# Side-chain changes in a minibinder against a Corynebacterium DUF2505 protein

The target is a DUF2505 domain-containing protein from Corynebacterium heidelbergense, possibly just one domain of it: MAKTKRFTLQTNLPIERVYSVVSGDTYLLTMEGSKDEESTEILYAQREDRPDGTVCAEVHGAPFQDEEDGEGDGDGAGADSTERAVIRQITQVTPLTEQGFGVHSSAGLPQDMGTMTSVLAYRPIEDGTQVDVEFTADVSVPLVGGMIEKTFLSEVEETVGRGMRRIEFLDARS

The starting binder is a 69-residue minibinder: RRRRFFRRRFRRRFDRLFRRAKRILEEAFEERRKEDDDDDDDDEYDEILDPVEYVLAYMLWWLMFNFAD

The site is a largely hydrophobic surface formed by target helix residues such as I148, F152 and T159, strand residues such as I87, M116 and F135, and nearby loops. The binder's second helix lies along it, while the first reaches charged target residues including D36, E155 and E158.

All structures and binding outcomes here are computed, not measured. Each design is compared with the parent, meaning the best design so far.

## R to Y at position 11 and L to I at position 56

Our model suggests that these changes together hinder recognition of the target. In the parent, binder R11 in the first helix has no stable contact, while L56 in the second rests against target T151 and F152. The variant yields no reliable pose to inspect. Isoleucine branches close to the backbone and may fit less well than leucine, but the two changes cannot be separated. Neither is kept.

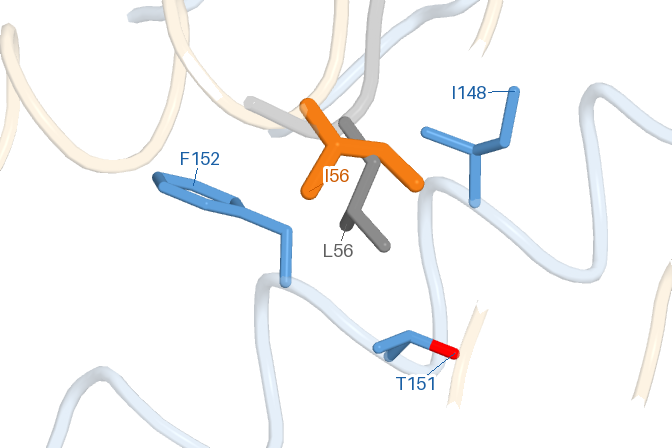
L to I at position 56 near target I148, T151 and F152, with the old side chain gray, the new one orange and target residues blue. In every panel, a dashed line is a polar contact in that particular model; the text goes by what most predictions agree on, which may be fewer bonds.

## L to M at position 17 and W to V at position 61

With both changes made, binding would probably improve. In the first helix, M17 keeps leucine's contact with target E155 and also reaches F152, as a flexible, unbranched chain might. In the second, V61 touches the same target A62, P63 and I87 as tryptophan, so the large ring seems dispensable.

The pose also shifts, and binder R4 gains a salt bridge to target E67, so neither change gets sole credit. This design becomes the parent.

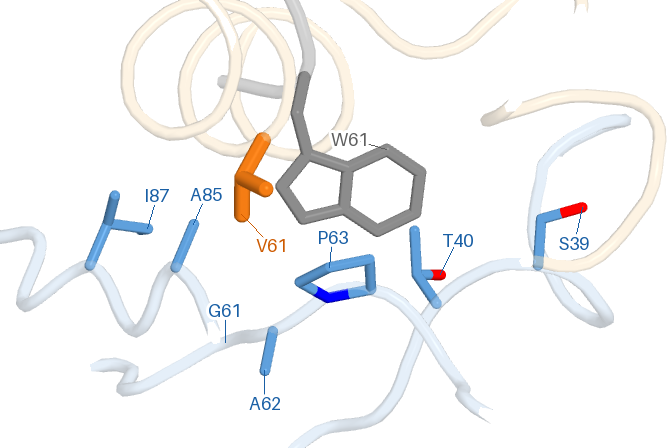
W to V at position 61, with target residues including A62, P63 and I87.

## R to Y at position 4

Once tyrosine is in place, the binder is predicted to bind about as before. R4, in the N-terminal loop, touches target Q65 and S81 and pairs with E67, whereas Y4 lies against target E83. The salt bridge apparently matters little, as is common for exposed ion pairs. The parent stays.

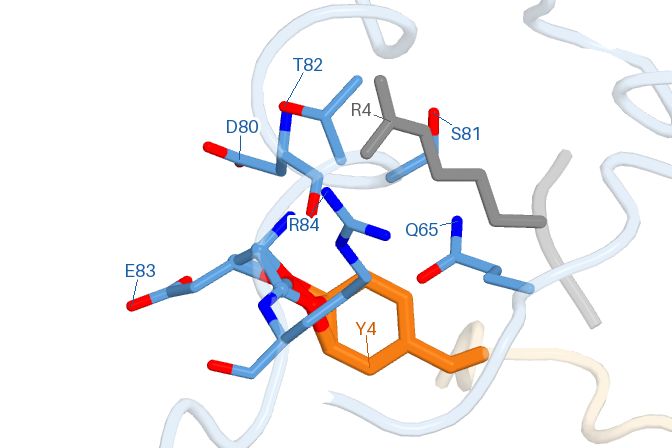
R to Y at position 4 near target Q65, S81 and E83, with the old binder laid onto the new pose.

## Y to E at position 54

The model suggests that this change leaves recognition about the same. Y54, in the second helix, leans on target P110 and M113, which glutamate only grazes. A charged group is a poor partner for these nonpolar residues, so the ring's contact probably contributes little. The change is not kept.

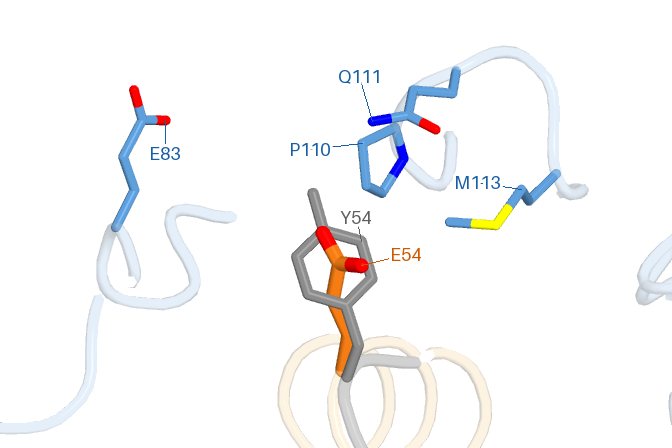
Y to E at position 54, with target E83, P110, Q111 and M113.

## I to F at position 24

If this change were made, binding would probably be largely untouched. I24, in the first helix, meets target M147, and the larger phenylalanine also reaches K150. Binder R20 meanwhile loses target T151, which may offset the added surface. The parent keeps I24.

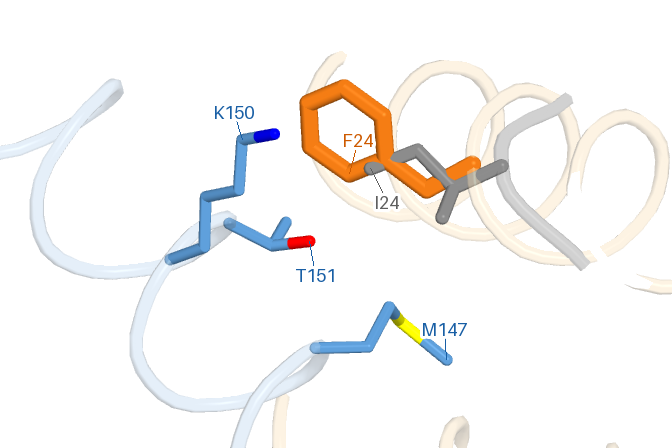
I to F at position 24, with target M147, K150 and T151.

## V to I at position 55

With isoleucine here, predicted binding stays about level. Both side chains sit in the second helix against target L109, M113 and I148. This hydrophobic patch seems to accept an extra carbon without rewarding it, and V55 stays.

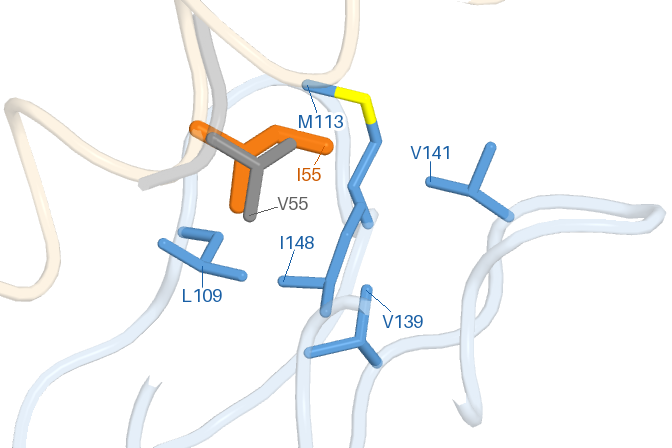
V to I at position 55, with target L109, M113, V139, V141 and I148.

## A to G at position 68

Our model suggests that this change enhances recognition. A68, in the C-terminal loop, only brushes target M31, S34 and R166, and G68 is just as lightly engaged with target T159, G163 and R166.

The pose shifts: binder M17 gains target T151 and binder R20 pairs with target E155, while binder R4 loses its partners. Glycine's backbone freedom may let the binder settle differently, since its own contacts explain little. This is the new parent.

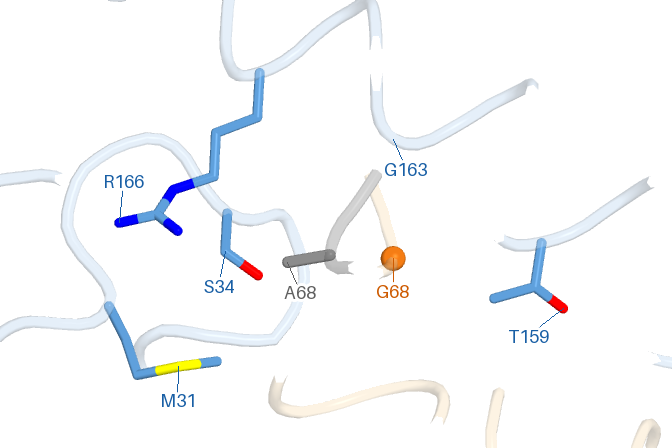
A to G at position 68, with target M31, S34, T159, G163 and R166.

## R to Y at position 4 and L to M at position 56

If both changes were made, binding would probably be severely compromised. Binder position 4 trades a faint touch on target D66 for contact with Q65. L56 fits against target I148, T151 and F152, but M56 retains only T151, and binder Y58 loses target L109 and M116.

Y4 alone was roughly neutral in an earlier parent, which points toward M56 without proving it. Methionine may fill this spot less snugly than leucine. Both changes are dropped.

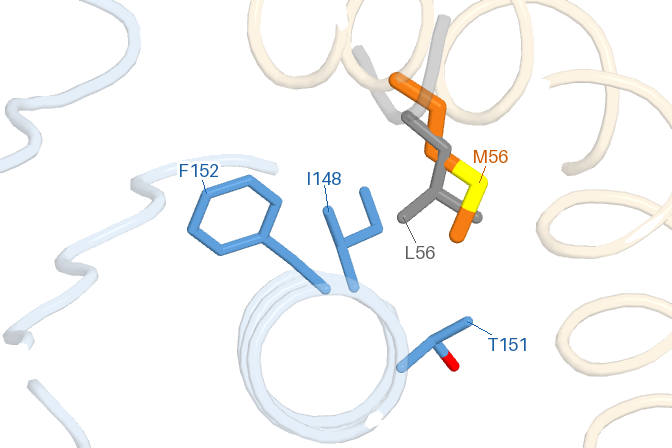
L to M at position 56, with target I148, T151 and F152.

## V to W at position 52 and L to F at position 56

With this pair, the binder is expected to bind far more loosely. In the parent, V52 meets target V144, M147 and I148, one helical turn from L56 on target I148, T151 and F152. No trustworthy pose emerges for the variant. Two aromatic rings may overcrowd a face suited to smaller aliphatic side chains, though either could be responsible. The parent stands.

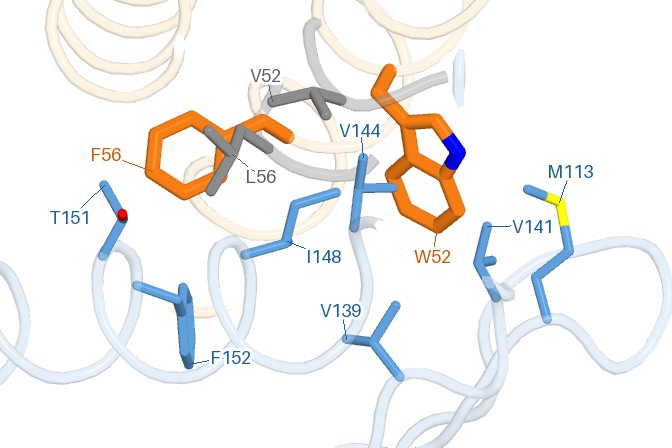
V to W at position 52 and L to F at position 56, with target residues including V144, I148, T151 and F152.

## P to A at position 51

The model suggests that this change hinders recognition. P51, early in the second helix, rests on target V141, which alanine scarcely reaches. Binder V52 also loses target M147 and binder L56 loses target T151, despite gains further along the helix. Alanine may be too small to support this end of the interface, and it is not kept.

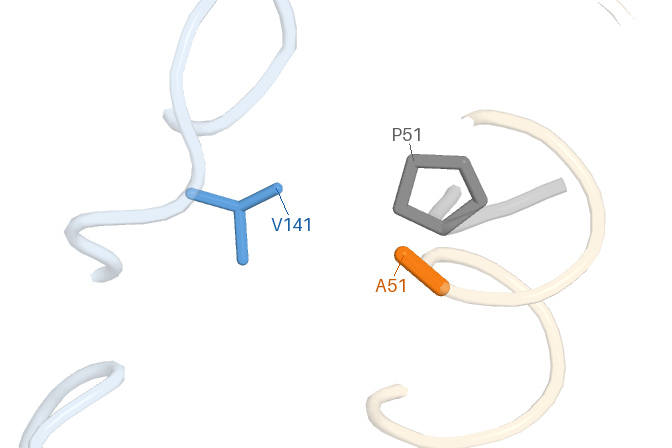
P to A at position 51, with target V141.

## R to S at position 7, P to Q at position 51 and Y to L at position 58

If all three changes were made, binding would probably improve. In the N-terminal loop, R7 has no lasting contact and S7 just skims target D36 and S39. Q51 maintains the contact with target V141, suggesting that reach matters more here than proline's ring.

In the second helix, L58 keeps tyrosine's contacts with target A85, I87, L109 and P110. It gives up target M116 and the hydrogen bonds to the target backbone at V86 and G108, while binder M59 gains target I148 and binder W62 gains target Q89. A smaller residue may let its neighbors seat better, but no change is isolated. All three pass into the new parent.

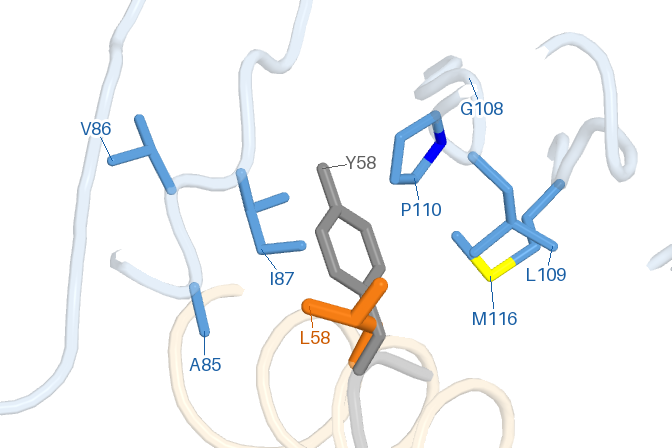
Y to L at position 58, with target A85, V86, I87, G108, L109, P110 and M116.

## R to E at position 9 and L to Y at position 63

With these changes, the binder is predicted to bind much more loosely. R9, in the first helix, pairs with target D36 despite the like charge of nearby K35, and E9 pairs with K35 instead. L63, in the second, nestles among target F135, F152, E155, V156 and T159. Y63 loses F135 and E155 but hydrogen bonds to T159 and the backbone of T159 and V160.

The pose shifts, pulling binder I48 and V52 off target V144. Tyrosine may be too long and polar for this pocket, though the charge reversal could contribute. Neither is kept.

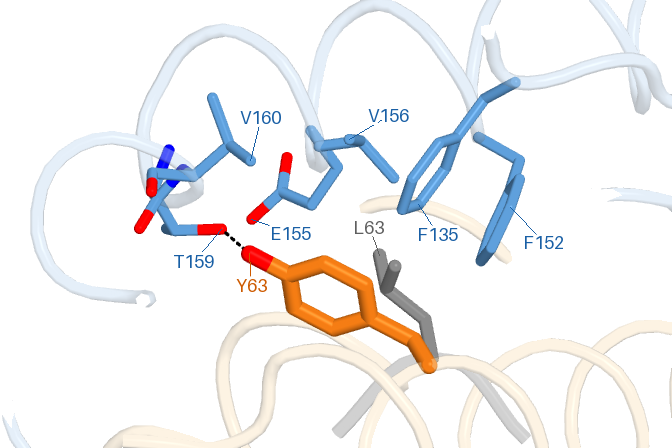
L to Y at position 63, with target F135, F152, E155, V156, T159 and V160.

## R to V at position 3

Our model suggests that this change weakens recognition. R3, in the N-terminal loop, only grazes target D66 and E68, and valine has no persistent contact. Losing a positive charge near an acidic loop may matter, and binder L56 also slips off target F152, but the contacts offer no clear explanation. R3 stays.

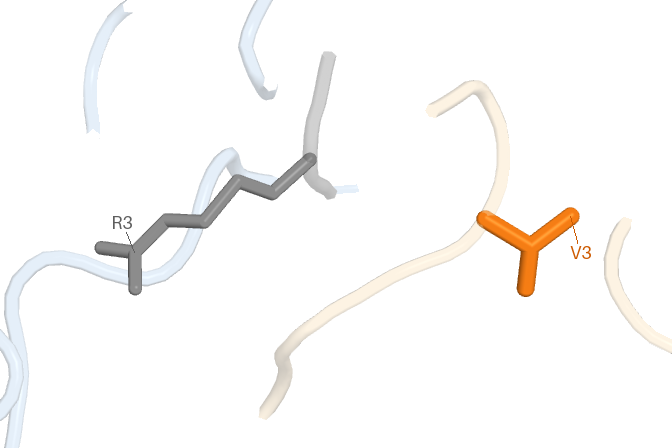
R to V at position 3, with the old binder laid onto the new pose and no target residue close enough to draw.

## R to L at position 32

If this change were made, binding would probably stay much the same. R32, in the first helix, brushes target L143, and leucine makes no regular contact. The position seems too peripheral for a hydrophobic side chain to help, so the parent stays.

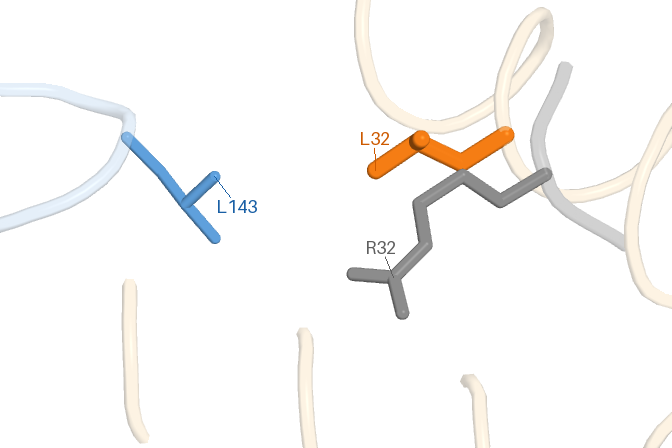
R to L at position 32, with target L143.

## F to H at position 5 and L to V at position 56

With this pair, the binder is expected to bind more loosely. F5, in the N-terminal loop, lightly touches target F64 and D66, whereas H5 hydrogen bonds to target E38. V56 loses all of leucine's stable contacts with target I148, T151 and F152, and the pose shifts. Valine is plausibly too short, although H5 may share the blame. Both are dropped.

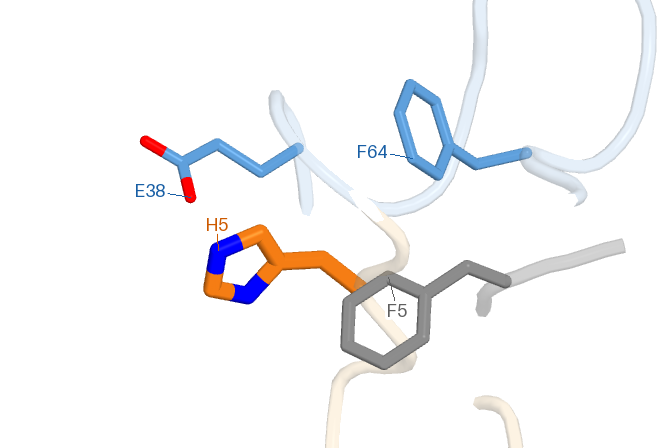
F to H at position 5 near target E38 and F64, with the old binder laid onto the new pose.

## What this target wants from a binder

The best design carries S7, M17, Q51, L58, V61 and G68. It is predicted to bind far better than the start, with a confidently modelled interface.

Its sequence is: RRRRFFSRRFRRRFDRMFRRAKRILEEAFEERRKEDDDDDDDDEYDEILDQVEYVLALMLVWLMFNFGD

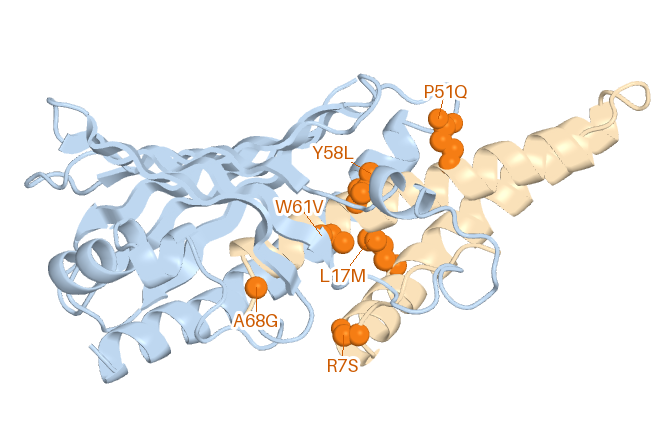
The final complex, with the target pale blue, the binder pale orange and side chains that differ from the start as orange spheres.

The predictions favor a hydrophobic second helix, with binder V52, V55, L56, M59 and L63 covering the target surface around I148 and F152. Binder W62 lies among target I87, M116 and F135 and hydrogen bonds to Q89, with binder F65, N66 and F67 extending the interface. Of these, M59, W62 and the last three were never varied, so their importance is inferred from contacts.

Modest aliphatic side chains appear sufficient at binder positions 58 and 61. The predictions also favor a residue that reaches target V141 at 51, glycine at 68 and arginine at 3. In the first helix, M17 adds nonpolar contact, and R9, R13 and R16 form salt bridges with acidic target residues.

They argue most consistently against replacing binder L56: designs with I, M, F or V there all fare worse, although each carries a second change. Tryptophan at 52 and tyrosine at 63 are suspect with the same caveat, and extra bulk at 24 or 55 brings no predicted gain.